Researcher: The target is a tRNA methyltransferase from Pontibacillus, possibly a single domain of it: MKKVISQVVKQKIRNLSVHDLLEQSREFNVPLTKSQATEIVAFLKNSNLNPLDEKDRMKALKKLAQITDPKTAQKVNKIFQEMIKENGLSHWF

The starting nanobody, numbered sequentially, is: QLQLVESGGGLVQAGGSMRLSCAASRNLKNMITGWHRQAPGKQRELVAKILLGVTDYADSVKGRFTISRDNTKNTVYLQMNSLKVEDTAVYYCAALDLLFMRAYWGQGTQVTVSS

Computed backbone of the complex, before any changes:
């Protein structure tokens, strides 16, 4: 199961558009400029990250802080941790 | 944005079979989908999950239940065989978007197994 999850996430990142990211950022109340979203999408597509890997997630958060600011990266990390807890990653894994 | 509707629940005798269906309002491609259940007085538990043909089951249902997905109909199925009174629960269909970790839930369908 974990290998197929990683495959699907990598495919979703490969297909991620700036428009999709801006839409999600607005829904999560994490405002991004089009320029910031463009840089984030480019980073994700070029970095070959494994999102199930803690070290890779930390690399992504550090890059997010560089593109935006440390407060935005902290907010995204908090949202991610709350979504894992609320949406039950433990229930699915 | 995504609606899930369960059907196929009802009353069945122990040892019997039942098939649950979960119709999705849009394509479930690249979403992990599955069935959870909640018995009276118990916490909700995962029963079965499927992603790209790869399946996984709770130990309590292994060998008796089969999850499948028909992507042409945007539908997830749970075939339940050799049913036990302990399988009595509300069964919930669920789907998880793996990129943004967003879960979608159906309203549930009651399954009652009588002895």
């Amino acid at each position: 199961m974990k290998k197929v999850i990683s495959q699907v996430v990598k495919q979703k990142i490969r297909n991620l558009s700036v428009h999709d990211l801006l839409e999600q950022s607005r829904e999560f109340n994490v405002p991004l400029t089009k320029s910031q979203a463009t840089e984030i999408v480019a980073f994700l597509k070029n970095s070959n990250l494994n999102p199930l890997d803690e070290k890779d997630r930390m690399k992504a958060l550090k890059k997010l802080a560089q593109i935006t600011d440390p407060k935005t990266a902290q907010k995204v990390n908090k949202i991610f941790q709350e979504m894992i807890k609320e949406n039950g990653l433990s229930h699915w894994f | 944005q995504l609606q899930l509707v369960e059907s196929g629940g009802g009353l069945v005798q122990a040892g019997g079979s039942m098939r649950l269906s979960c119709a999705a309002s849009r394509n479930l491609k690249n979403m992990i989908t599955g069935w959870h259940r909640q018995a009276p007085g118990k916490q909700r538990e995962l029963v079965a999950k499927i992603l790209l043909g790869v399946t996984d089951y709770a130990d309590s249902v292994k060998g008796r239940f089969t999850i499948s997905r028909d992507n042409t109909k945007n539908t997830v199925y749970l075939q339940m065989n050799s049913l036990k009174v302990e399988d009595t629960a509300v069964y919930y269909c669920a789907a998880l978007d793996l990129l943004f970790m967003r879960a979608y839930w159906g309203q549930g369908t009651q399954v009652t197994v009588s002895s």

Modeller: Every structure and outcome here reflects a computed picture of the interface rather than a measurement.

Researcher: What do L96W and L98I do in the binder's CDR3?

Modeller: The pair is predicted to be deleterious. In the starting binder, Leu96 lies against target Trp92, and Leu98 against target Ile5 and Val8. The mutant cannot be placed reliably, so contacts don't reveal which mutation is responsible.

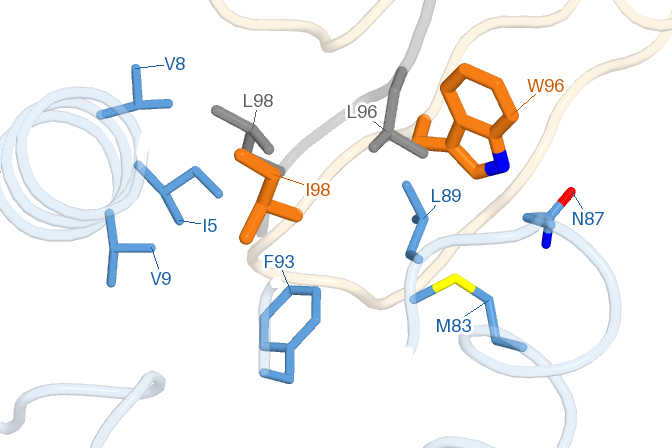
L96W and L98I near target Ile5, Val8, Leu89 and Phe93, with old side chains gray, new ones orange and target residues blue. Only one of the repeated predictions is pictured each time, with dashes for its possible hydrogen bonds; the text counts only contacts that most of the models share.

Researcher: How about L51V in CDR2 with A103V in CDR3?

Modeller: That ranks lower than the start. The shorter Val51 keeps target Val4 and gains Met1, but gives up Ile5 and Val8. Binder position 103 still touches target Asn87, though binder Met101 loses its backbone hydrogen bond there. Either mutation could be costly.

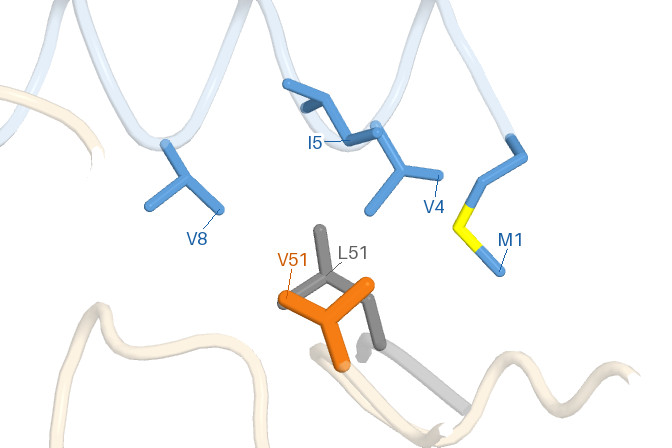
L51V beside target Met1, Val4, Ile5 and Val8.

Researcher: And V54S in CDR2?

Modeller: It is predicted to be neutral, so the start remains the incumbent, our best design so far. The small, polar serine keeps target Met1 and loses Val4, suggesting that this particular contact matters little.

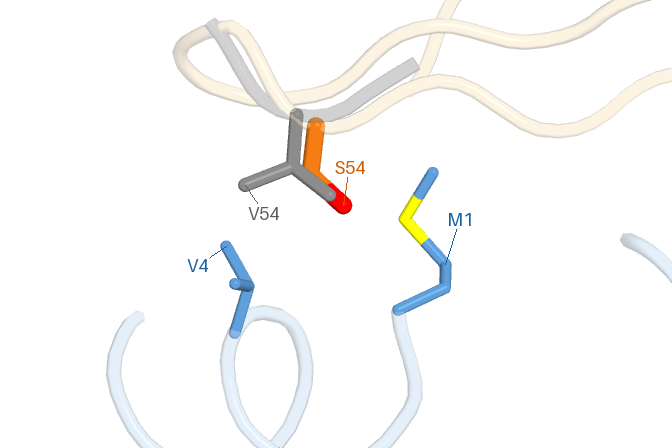
V54S beside target Met1 and Val4.

Researcher: What happens with N30L in CDR1?

Modeller: The calculation favors it, and it becomes the incumbent. Asparagine touches only target Val8, whereas leucine also reaches Gln11, a helical turn along. Covering more of that helix probably helps. Elsewhere, binder Leu96 gains target Leu89, while binder Met101 loses its backbone hydrogen bond.

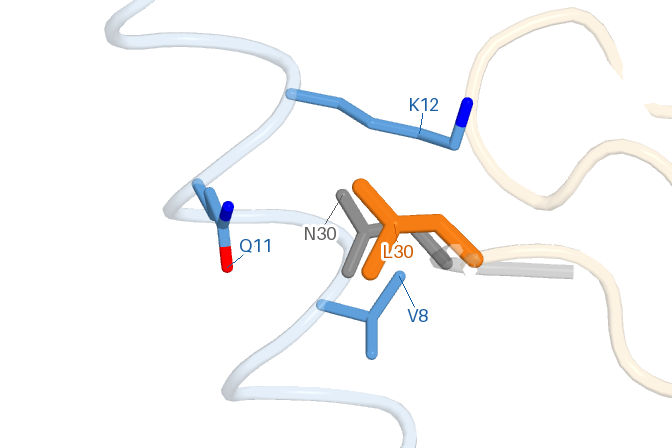
N30L with target Val8, Gln11 and Lys12.

Researcher: What about L30Q together with V54S?

Modeller: The mutant ranks about level, and the incumbent keeps Leu30. Glutamine holds on to target Val8 and hydrogen-bonds to Gln11, while serine again touches only target Met1. Reaching Gln11 may matter more than whether the contact is polar or greasy.

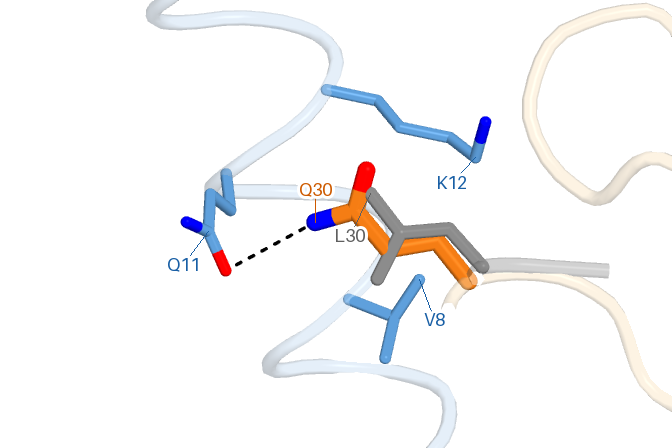
L30Q with target Val8, Gln11 and Lys12.

Researcher: And V54M with A94F in CDR3?

Modeller: They are predicted to destabilize the complex greatly. Methionine preserves valine's contacts with target Met1 and Val4. Binder Ala94, however, sits against target Trp92, and phenylalanine merely grazes Asn87. Binder His36 also loses its contact with Trp92, and binder Lys49 its hydrogen bond. The ring may crowd the tryptophan out, though neither mutation is isolated.

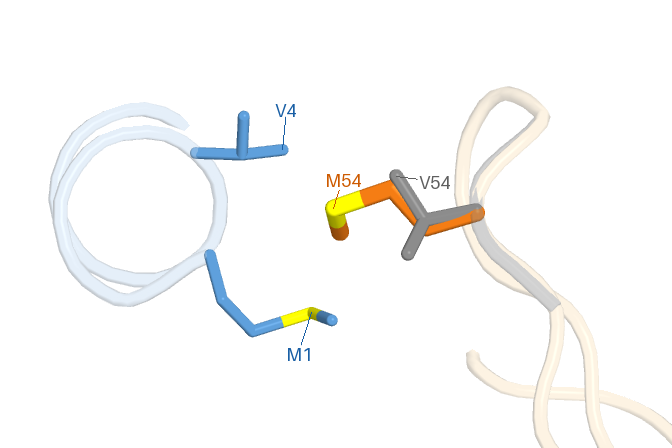
V54M near target Met1 and Val4, with the old binder overlaid on the new pose.

Researcher: How do G34K in CDR1 and R102N in CDR3 fare?

Modeller: They rank far lower. Binder position 102 trades a salt bridge with target Glu27 for a hydrogen bond to Gln24. Binder Gly34 just brushes target Trp92, whereas lysine brushes Asn87, and the binder framework loses its contacts with target His91 and Trp92. Lost charge pairing and added bulk are both plausible causes.

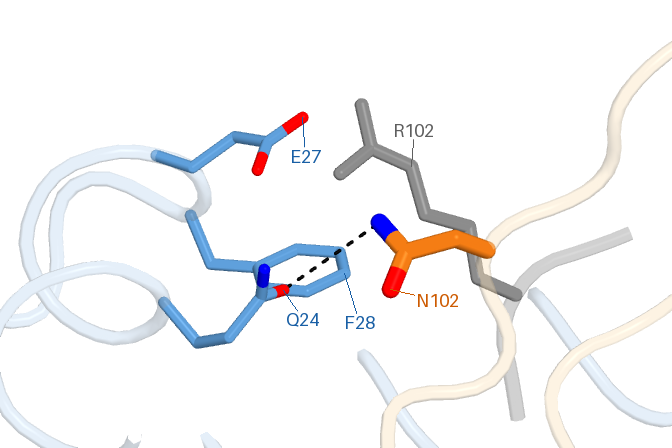
R102N with target Gln24, Glu27 and Phe28.

Researcher: What does L51Y do alone?

Modeller: It is strongly disfavored by the calculation. Leucine fits against target Val4, Ile5 and Val8, a hydrophobic helix face. With tyrosine, no dependable binding arrangement emerges, perhaps because the rigid ring cannot fit there.

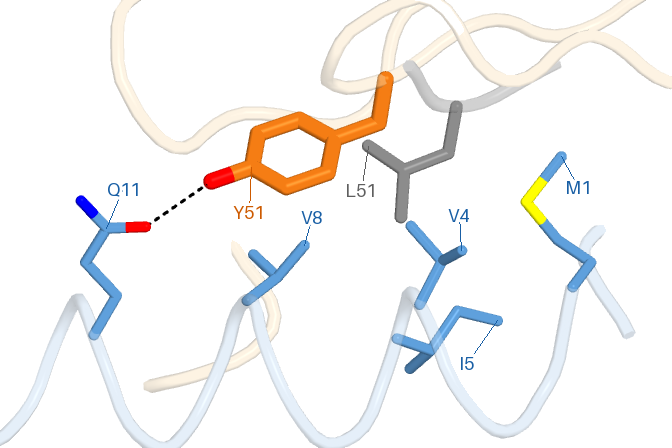
L51Y near target Val4, Ile5 and Val8.

Researcher: And I50W in CDR2 with L99K in CDR3?

Modeller: That pair is predicted to be highly deleterious. Binder Ile50 has no consistent target contact, and binder Leu99 rests against target Lys12. Tryptophan might disturb the nanobody's fold, or lysine might repel Lys12, but the mutant's placement is too uncertain to tell.

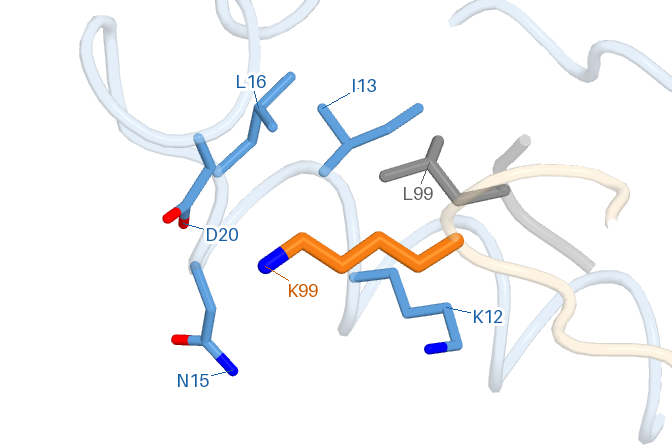
L99K near target Lys12 and Leu16, with the mutant overlaid on the earlier pose.

Researcher: What about L52R in CDR2 with R102K?

Modeller: These are predicted to strengthen binding, and both join the incumbent. Binder Arg52 retains leucine's contacts with target Val4 and Val8 and adds a hydrogen bond to Gln11, as suits a long carbon stem with a polar tip. Binder Lys102 preserves the salt bridge to target Glu27. The new bond may help, but credit belongs to the pair.

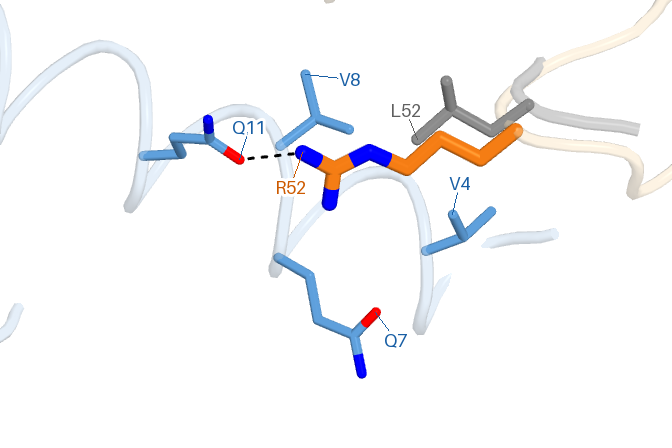
L52R with target Val4, Gln7, Val8 and Gln11.

Researcher: What does L30N do in this background?

Modeller: The reversion ranks lower. Leucine now spans target Val8, Gln11 and Lys12, while asparagine reaches only Val8. The binder's CDR3 also loses contacts with target Leu16 and Phe80. Again, reach at binder position 30 seems to count.

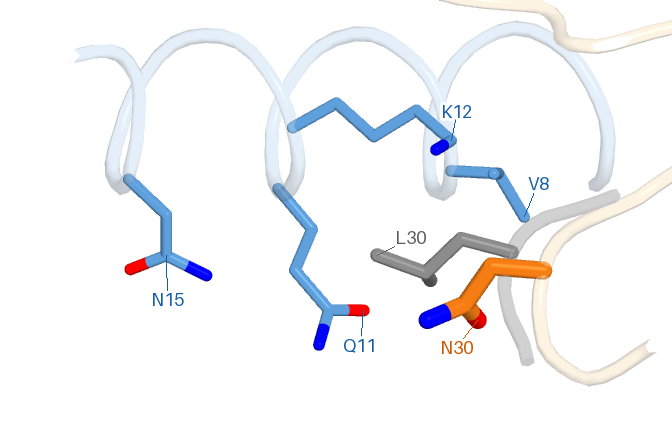
L30N with target Val8, Gln11, Lys12 and Asn15.

Researcher: And G34Y plus L51F?

Modeller: The calculation disfavors them heavily. Aromatic rings replace the tiny glycine beside target Trp92 and the leucine on target Val4, Ile5 and Val8. Either site could become crowded, but there is no trustworthy mutant pose to show it.

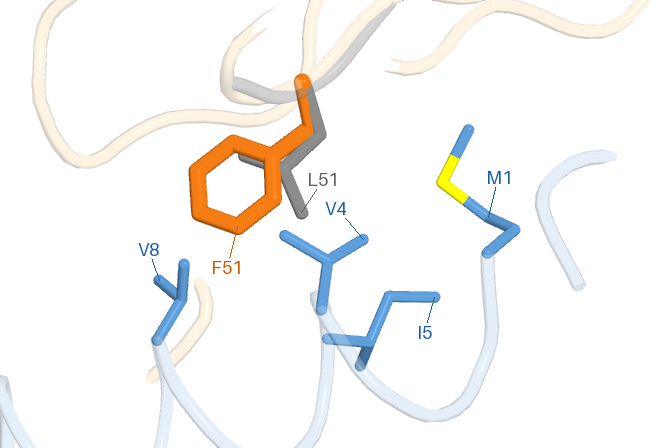
L51F near target Val4, Ile5 and Val8, with the mutant overlaid on the earlier pose.

Researcher: How about L51V with L99E?

Modeller: They are predicted to weaken binding sharply. Binder Glu99 forms a salt bridge with target Lys12 but drops leucine's contact with Leu16. Binder Val51 again misses target Ile5 and Val8, and binder Leu98 loses both as well. One new charge pair apparently cannot replace so much hydrophobic contact.

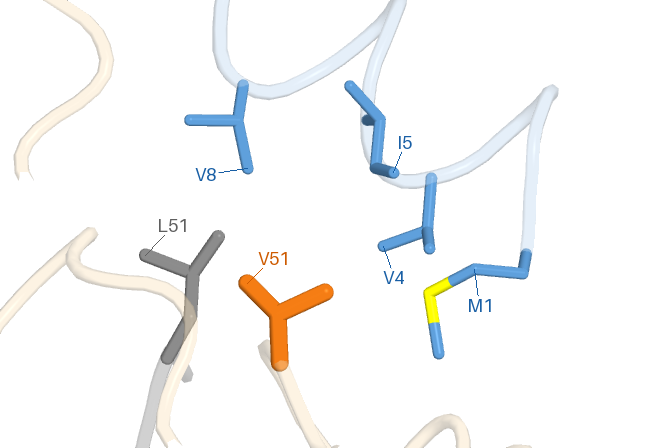
L51V with target Met1, Val4, Ile5 and Val8.

Researcher: What of K49W in CDR2 with L99Q?

Modeller: This mutant ranks far below the incumbent. Binder Lys49 lies against target Met1 and Trp92 and hydrogen-bonds to the latter's backbone, which tryptophan may be unable to reproduce. Glutamine makes the partner of target Lys12 and Leu16 polar. Without a reliable pose, the cause stays open.

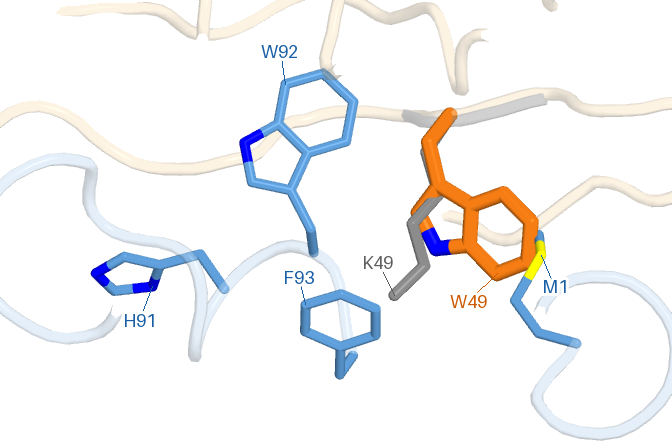
K49W near target Met1, His91 and Trp92, with the mutant overlaid on the earlier pose.

Researcher: And I32P in CDR1 with R52L?

Modeller: Together they are predicted to destabilize the complex severely. Binder Leu52 keeps only target Val4, losing Val8 and the Gln11 hydrogen bond. Proline touches target Trp92 as isoleucine does, but binder His36 and Ala94 lose that residue, and binder Lys49 loses its hydrogen bond to it. Proline may distort the surrounding backbone, though its share is unknown.

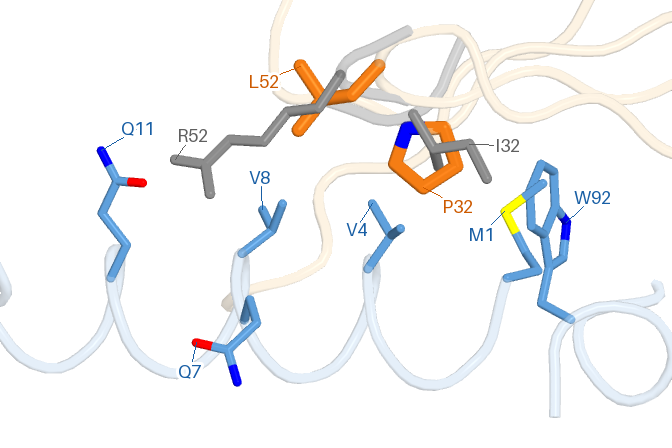
I32P and R52L with target Val4, Val8, Gln11 and Trp92.

Researcher: What does I32M do?

Modeller: It is predicted to be beneficial and is carried forward. Methionine keeps target Trp92 and adds Ile5. Its longer, flexible chain seems suited to bridging these hydrophobic residues from opposite ends of the target sequence.

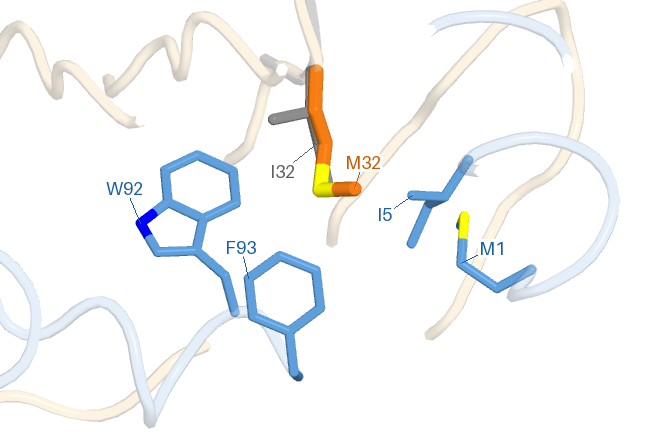
I32M with target Met1, Ile5, Trp92 and Phe93.

Researcher: And T33V in CDR1 with M101L in CDR3?

Modeller: The mutant ranks higher and becomes the incumbent. Binder position 33 only skims target Trp92 either way. Binder position 101 keeps target Met83 and exchanges Leu89 and Phe93 for Phe80. Binder Met32 also gains target Met1, and binder Phe100 gains target Phe28. The loops may settle more snugly, but neither mutation can be singled out.

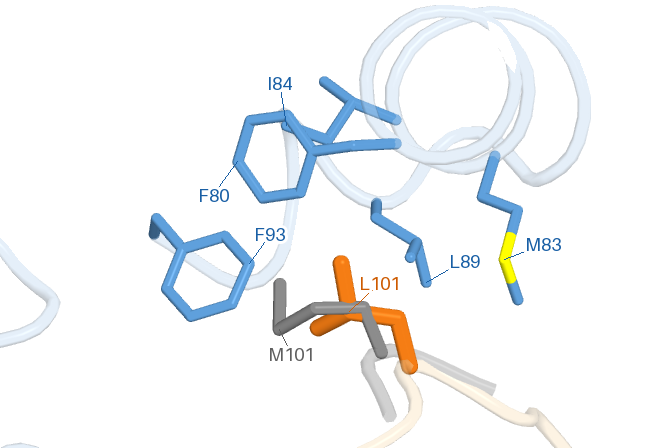
M101L among target Phe80, Met83, Ile84, Leu89 and Phe93.

Researcher: What happens with L99E and L101F?

Modeller: They are strongly disfavored by the calculation. Glutamate touches target Lys12, this time without a salt bridge, and loses Leu16. Phenylalanine keeps target Phe80 but swaps Met83 for Pro51 and Phe93, while binder Met32 and Leu51 lose target Met1. A charge at a greasy site, a bulky ring shifting the binder, or both could explain it.

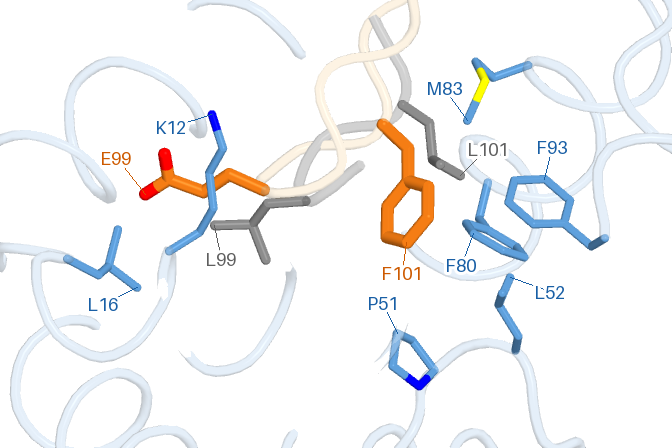
L99E and L101F with target Lys12, Leu16, Pro51, Phe80, Met83 and Phe93.

Researcher: And L51Q?

Modeller: It is predicted to weaken binding, so leucine stays. Glutamine retains target Val4 and Val8 but loses Met1 and Ile5. Its polar amide probably suits this hydrophobic patch less well.

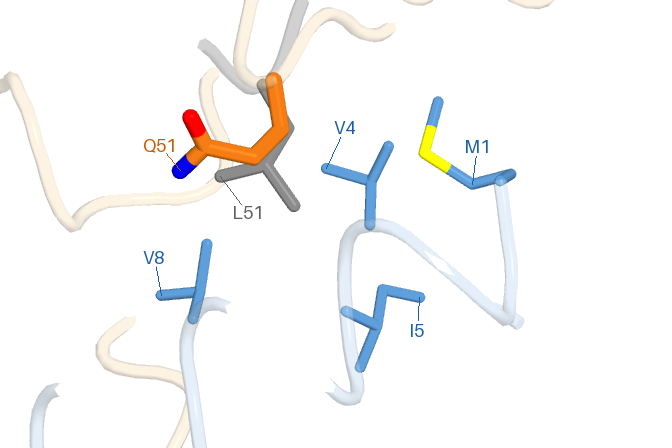
L51Q beside target Met1, Val4, Ile5 and Val8.

Researcher: Which design is best overall?

Modeller: The incumbent carrying N30L, I32M, T33V, L52R, M101L and R102K, which ranks far above the start and has a confidently predicted interface: QLQLVESGGGLVQAGGSMRLSCAASRNLKLMMVGWHRQAPGKQRELVAKILRGVTDYADSVKGRFTISRDNTKNTVYLQMNSLKVEDTAVYYCAALDLLFLKAYWGQGTQVTVSS

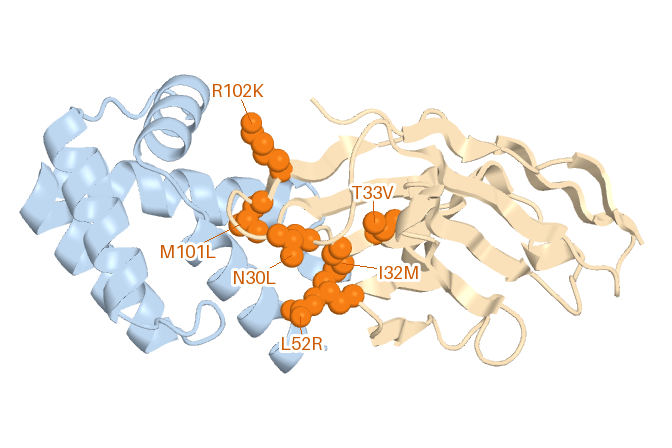
The final complex, with the target pale blue, the binder pale orange and side chains that differ from the start as orange spheres.

Researcher: What does this target want from a binder?

Modeller: The predictions favor closely fitted, mostly aliphatic side chains along the target's first helix. Binder position 51 prefers leucine to tyrosine or glutamine, position 30 does well with leucine or glutamine reaching target Gln11, and position 54 tolerates serine. Binder Arg52 is favored alongside Lys102, although its Gln11 hydrogen bond is absent from the final model.

Target Trp92 is cradled by binder Met32, His36, Lys49, Ala94 and Leu96, with the methionine also bridging to target Ile5. In CDR3, the favored design covers hydrophobic surface with Leu98, Leu99, Phe100 and Leu101, and pairs Asp97 with target Lys12 and Lys102 with target Glu27.

The predictions argue against added bulk at binder positions 34, 49, 94 and 96, proline at 32, polar or charged residues at 99, and loss of the positive charge at 102. Those cautions all come from paired mutations, so they are less certain than the preferences for Leu30, Met32 and Leu51.